The target was a (2Fe-2S) ferredoxin domain-containing protein from Xylophilus.

Target sequence: MKNESPRELPFRLDAMVLVCKACGKRSSGPKKFKPKHLAQEFKSEGREARMKTRVVLTSCMGLCPKNAAAVAAIGPDGHPAQFAIESLDQVPQALAAAAPGRS

Starting nanobody, numbered sequentially: QVQLVESGGGLVQAGGSLRLSCAASGSISRIRAMGWYRQAPGKQRELVAAISSKGSTLYADSVKGRFTISRDNAKNTVYLQMNSLKPGDTAVYYCNLLGVADGGSAQYWGQGTQVTVSS

Folding the sequences together gives this model.
């Protein structure tokens, strides 16, 4: 087997959002929602913002915020933004970090 | 199409206060969120505070309790009240807007305003 680099595939989304499922099982986890409901809110906000958004429930990402769920939002520039989400109302601000930039 | 104009930056002594303003203008059908990011030399741009169209706020841990974001819905303007400033708050502060416009949604960025906090 030769040491060839893997072929890069295009990133065709406006956002990929990773929502920590494990945060719902911690005693110090979010108090106002379950991770599944947070994921649904990200999907709904993506539609309202007309963003091609993929939302994935994932295992622990090692962030473990108090009274919150960990979320990573990844946009076309590949630079992830990470948030401690305490309330479903914070979703638009977190998703905005992933949106394509314009000058 | 969309223009963001920041104002209110400057030089201030530690412990002091500044108020930043950012007005959005241009062709934008729907604003989803507005906010402020900052970038110090050699560091990545980081979120400071953001507010949704419904008024919900999100703050960086480093500024909670010291900074307050607010919005004037009628003017598409967002404000950042910065109290108890520390030298570590020194950065270029950028206004940010997530909106839906012709051709879809995008983040729009201002040109930035310098905030310098002296000890």
């Amino acid at each position: 087997m030769k040491n060839e680099s893997p072929r890069e595939l295009p990133f065709r989304l406006d956002a990929m959002v990773l929502v920590c499922k494990a945060c719902g099982k911690r005693s110090s986890g979010p108090k106002k929602f379950k991770p599944k409901h947070l994921a649904q809110e990200f999907k709904s906000e993506g539609r309202e913002a007309r963003m091609k958004t993929r939302v994935v429930l994932t295992s622990c990402m090692g962030l473990c915020p108090k009274n919150a769920a960990a979320v990573a939002a990844i946009g076309p520039d590949g630079h992830p933004a990470q948030f401690a989400i305490e309330s479903l109302d914070q979703v638009p601000q977190a998703l905005a970090a992933a949106a394509p930039g314009r000058s | 199409q969309v223009q963001l104009v920041e104002s209110g930056g400057g030089l201030v002594q530690a412990g002091g206060s500044l108020r930043l303003s950012c007005a959005a203008s241009g062709s934008i059908s729907r604003i989803r969120a507005m906010g402020w990011y900052r970038q110090a030399p050699g560091k990545q741009r980081e979120l400071v505070a953001a507010i949704s169209s419904k008024g919900s706020t999100l703050y960086a841990d480093s500024v909670k309790g010291r900074f307050t974001i607010s919005r004037d819905n009628a003017k598409n303007t967002v404000y950042l009240q910065m109290n108890s400033l520390k030298p570590g708050d020194t950065a270029v502060y950028y206004c940010n807007l997530l909106g839906v416009a012709d051709g879809g949604s995008a983040q729009y960025w201002g040109q930035g305003t310098q905030v310098t906090v002296s000890s």

All structures and effects described here came from computational prediction, and none was confirmed by experiment.

Trial 1 changed R to G at position 32 in CDR1, and predicted affinity fell sharply. The arginine had formed a salt bridge with target E45 and lain against E48 and A49. Glycine offers neither charge nor side chain, and the variant could not be placed reliably, suggesting that R32 was an anchor.

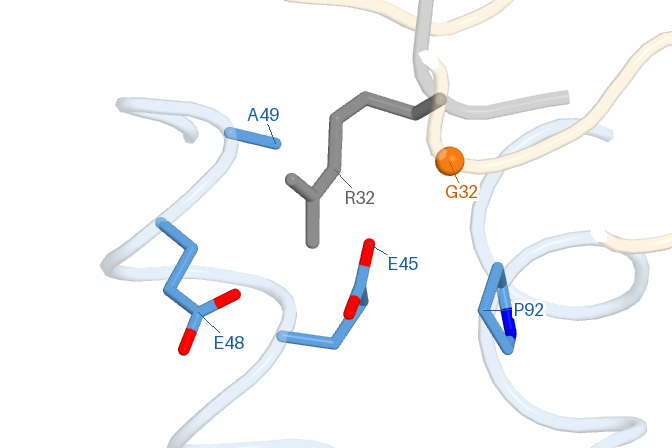
R to G at position 32 near target E45, E48 and A49, with the old side chain gray, the new one orange and target residues blue. These views use one predicted model apiece and draw its polar contacts as dashes; the text goes by what most predictions agree on, which may be fewer bonds.

Trial 2 combined A to L at position 33, S to N at 56 and T to K at 57, and ranked far lower. Binder A33 had touched target Q93, while S56 and T57 had hydrogen bonded to D89, Q90 and Q93. Larger side chains may have crowded this helix, but the binding mode was too uncertain to single out a cause.

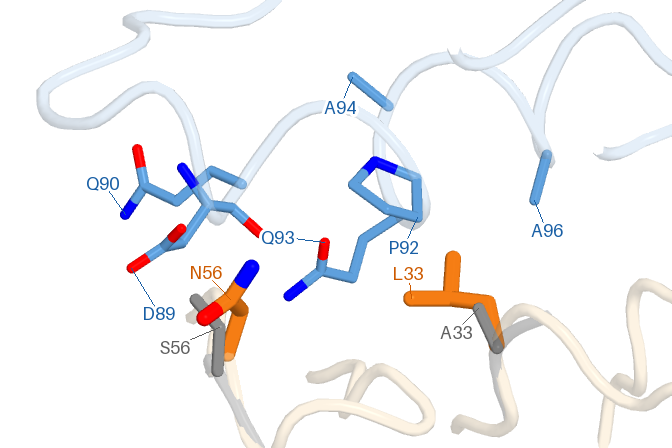
S to N at 56 and A to L at 33, overlaid on the earlier pose near target D89, Q90 and Q93.

In trial 3, S to N at position 52 in CDR2 left computed binding about the same. Asparagine kept serine's contacts with target P92 and Q93 and added a hydrogen bond to the D89 backbone, perhaps only repaying the cost of taking its amide out of water. The starting design remained the reference.

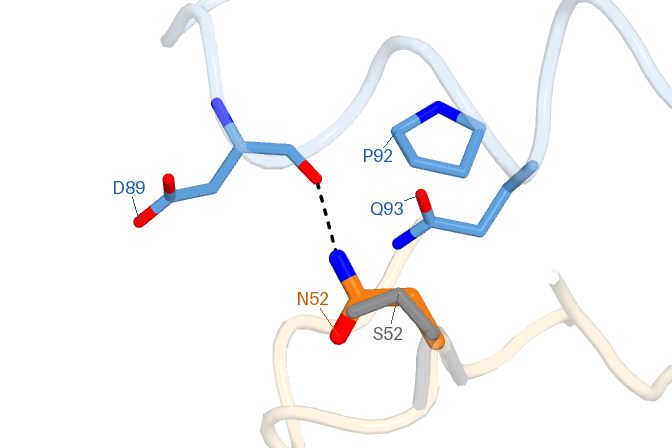
S to N at position 52 beside target D89, P92 and Q93.

With L to F at position 98 in CDR3, trial 4 increased predicted affinity. Leucine had reached only target A96, whereas phenylalanine also met A49, M51 and A99. The ring probably filled this hydrophobic patch better, outweighing the loss of binder R32's packing against E48. This became the reference.

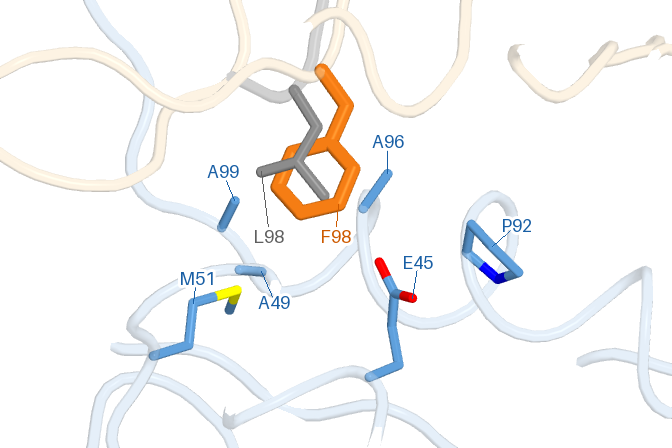
L to F at position 98 among target A49, M51, A96 and A99.

Trial 5, S to Y at position 105 in CDR3, ranked about level with the reference and was not kept. Serine had contacted target A49 and M51. Tyrosine extended to D14, A99 and P100, but binder F98 lost A99 and S56 lost its hydrogen bond to D89, so gains and losses may have cancelled.

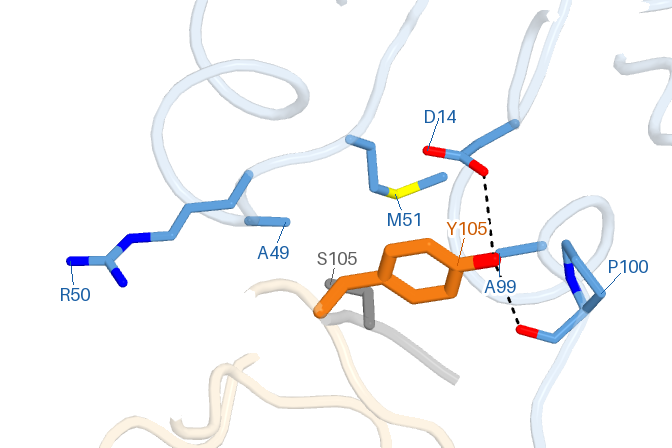
S to Y at position 105 with target D14, A49, M51, A99 and P100.

Trial 6 replaced V with M at position 100 in CDR3, and computed binding went down. Both residues rested on target A49 and R50, so the longer chain found no new partner, while binder G103 and Q107 each lost a hydrogen bond. Compact valine may have held the loop in a better shape.

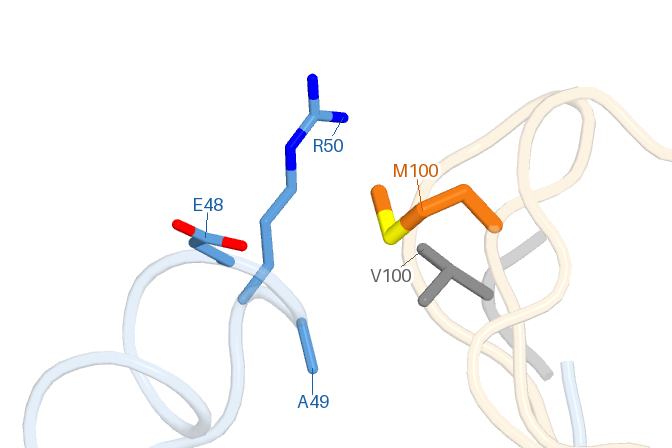
V to M at position 100 near target E48, A49 and R50.

Trial 7 brought together A to S at position 33, S to N at 52 and G to R at 104, and predicted affinity was higher. Binder S33 kept alanine's contact with target Q93, N52 bonded to the D89 backbone, and R104 only grazed R50. N52 alone had been neutral earlier, and no single mutation could be credited here. All three entered the reference.

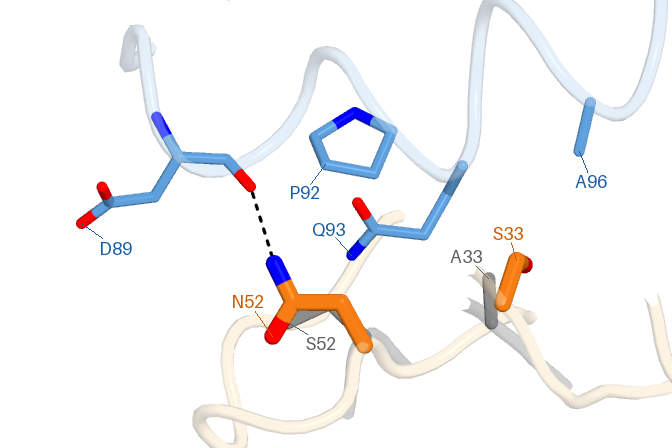
S to N at 52 and A to S at 33 near target D89, P92 and Q93.

In trial 8, S to N at position 105 greatly decreased predicted affinity. Serine now made little contact, whereas asparagine settled against target A49 and bonded to its backbone. Binder V100 lost A49 and L58 lost A94, so the new bond may have come at the expense of nonpolar packing. Size alone seemed an unlikely cause, since tyrosine had been tolerated in an earlier reference.

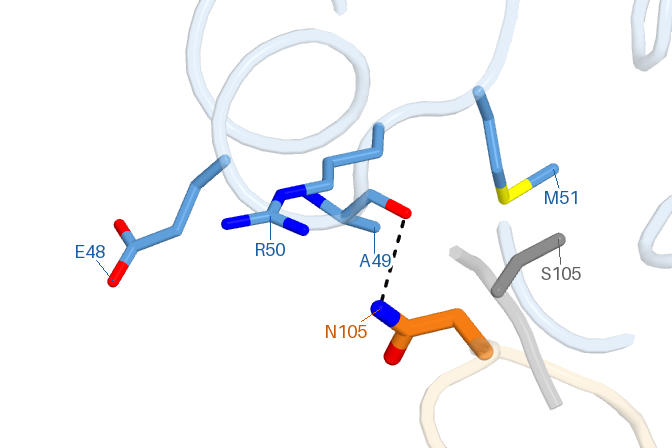
S to N at position 105 beside target A49, R50 and M51.

Trial 9 changed G to F at position 103 in CDR3 and ranked much lower. Like glycine, the ring only brushed target R50, while binder V100 lost R50 and L58 lost A94. Glycine allows backbone angles that other residues resist, and the loop may have needed that freedom.

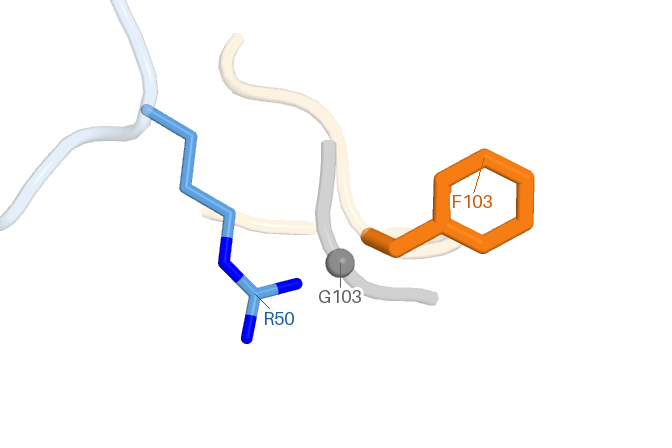
G to F at position 103 near target R50.

Computed binding went up in trial 10, with I to L at position 51 in CDR2. Neither residue made more than glancing contact with target Q93, but neighboring binder N52 gained packing against P92. The benefit was probably indirect, through a small adjustment of the loop. L51 joined the reference.

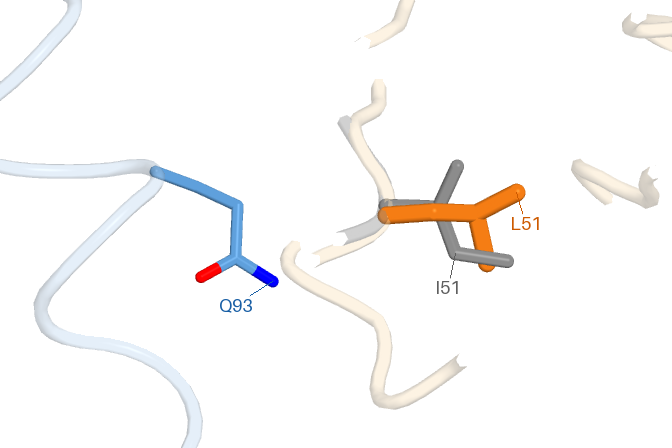
I to L at position 51 near target Q93.

Trial 11 swapped R for K at position 104, leaving predicted affinity essentially unchanged. Both positively charged side chains just skimmed target R50, suggesting that arginine had no specific role there. The reference retained R104.

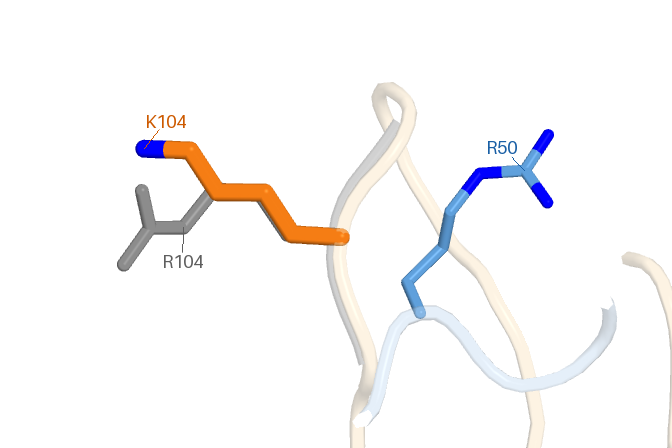
R to K at position 104 near target R50.

Trial 12 made three mutations, L to W at position 58, F to W at 98 and R to G at 104, and computed binding dropped steeply. Binder L58 had covered target F83, Q90, Q93 and A94, but W58 kept only Q90. W98 gained E45, A49, P92 and L95 while losing A99, and G104 had no lasting contact. The nanobody shifted on the target, possibly to accommodate the bulky rings, though the mutations were not tested separately.

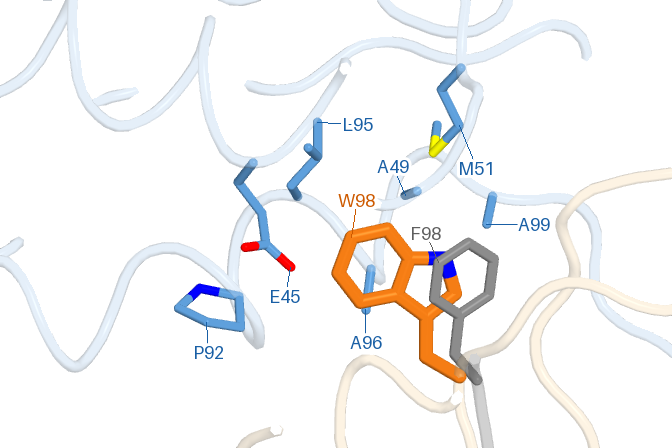
F to W at position 98 among target E45, A49, M51, P92, L95 and A96.

With G to Q at position 103, trial 13 lowered predicted affinity substantially. Glutamine hardly reached target R50, and binder R30 and Q107 lost their hydrogen bonds to the E48 and P100 backbones. Polar and aromatic replacements had now fared alike, supporting the inference that the loop needed glycine's flexibility.

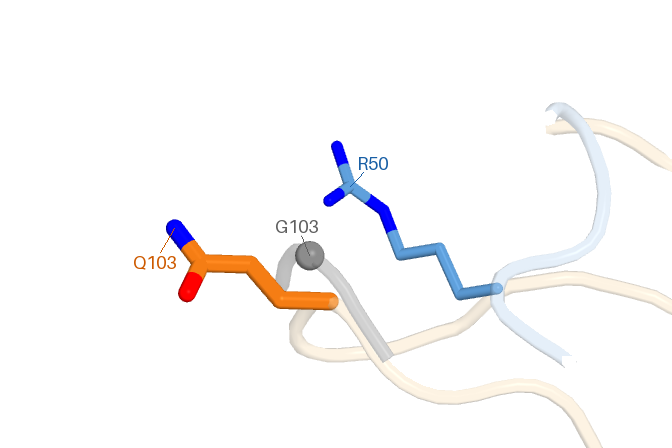
G to Q at position 103 near target R50.

Trial 14 combined T to S at position 57, V to Y at 100 and Q to N at 107, and ranked far below the reference. Binder S57 preserved the backbone bond to target Q90, and N107 bonded to A96, A99 and R102 as well as P100. Y100, however, largely lost valine's hold on A49 and R50. That loss may have mattered, although no mutation was isolated.

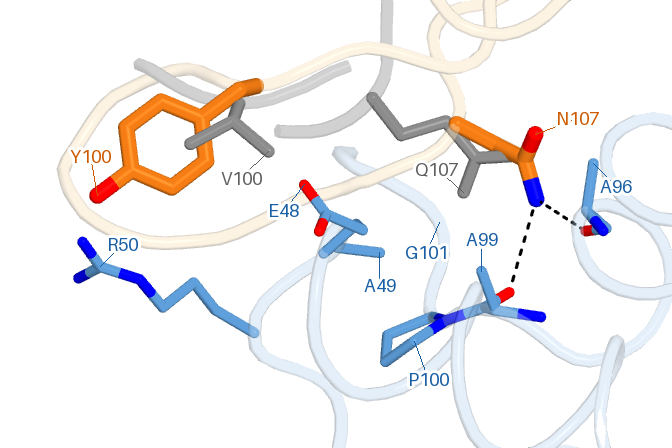
Q to N at 107 and V to Y at 100 with target A49, R50, A96, A99 and P100.

Trial 15 reverted F to L at position 98, and predicted affinity decreased sharply. Phenylalanine had covered target M51, A96 and A99, while leucine touched only P92. Binder R30 also lost its salt bridge to E48. Together with trial 4, this suggested that the ring helped seat the wider interface.

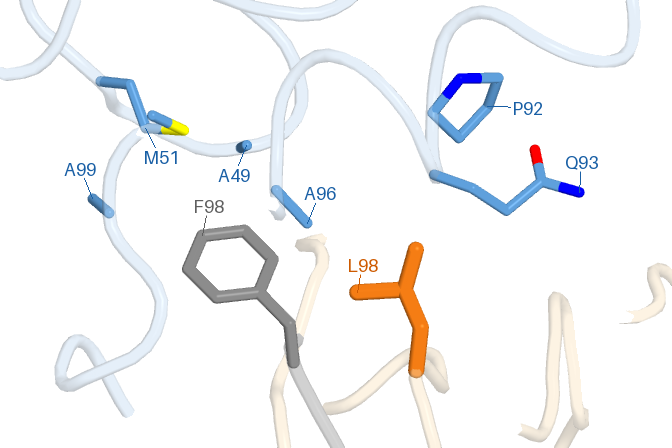
F to L at position 98 near target M51, P92, A96 and A99.

Trial 16 introduced S to R at position 56, V to L at 100 and R to S at 104, and computed binding went down a long way. Binder R56 added a salt bridge to target D89, but L100 lost A49 and S104 remained peripheral. R32 gained a salt bridge to E48 as R30 lost its own. The new charge pairs did not offset the losses, and the responsible mutation remained unclear.

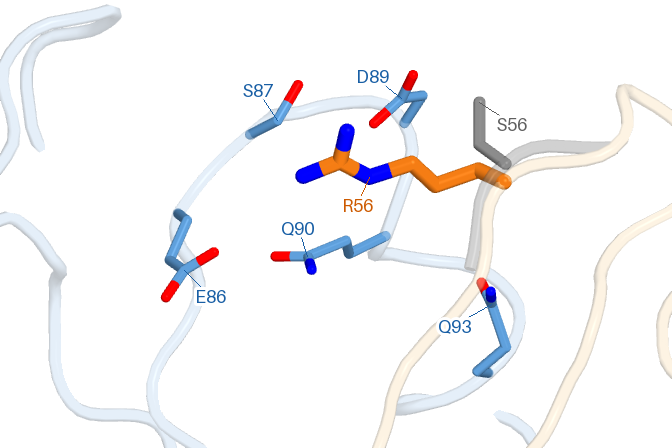
S to R at position 56 near target D89, Q90 and Q93.

The best design was therefore that of trial 10, carrying S33, L51, N52, F98 and R104. It ranked far higher than the start and had a confidently predicted interface.

Final sequence: QVQLVESGGGLVQAGGSLRLSCAASGSISRIRSMGWYRQAPGKQRELVAALNSKGSTLYADSVKGRFTISRDNAKNTVYLQMNSLKPGDTAVYYCNLFGVADGRSAQYWGQGTQVTVSS

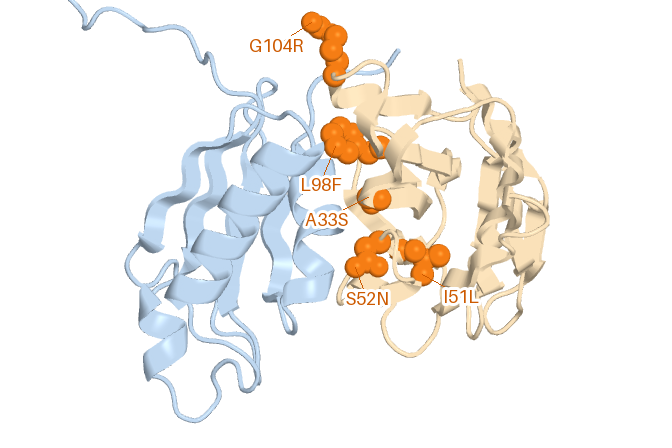
The final complex, with the target pale blue, the binder pale orange and side chains that differ from the start as orange spheres.

For this target, the predictions favored positive charge facing its acidic E45 and E48, supplied by binder R32 and R30, and a phenylalanine at binder position 98 over the hydrophobic M51, A96 and A99. Along the target helix from D89 to A94, the best design used compact polar residues at positions 33, 52, 56 and 57, with L51 in support. Binder L47 and L58 covered target F83, and K64 paired with E86, although these contacts were not tested individually.

In CDR3, the predictions favored valine at 100 against target A49 and R50, glycine at 103, serine or tyrosine at 105, and either arginine or lysine at 104. They argued against removing R32, shrinking F98, enlarging positions 100 or 103, or placing asparagine at 105. Bulkier residues at 33 and 56 to 58 were also disfavored, though only in combinations. Extra hydrogen bonds or salt bridges did not raise predicted affinity reliably, particularly when existing packing was lost.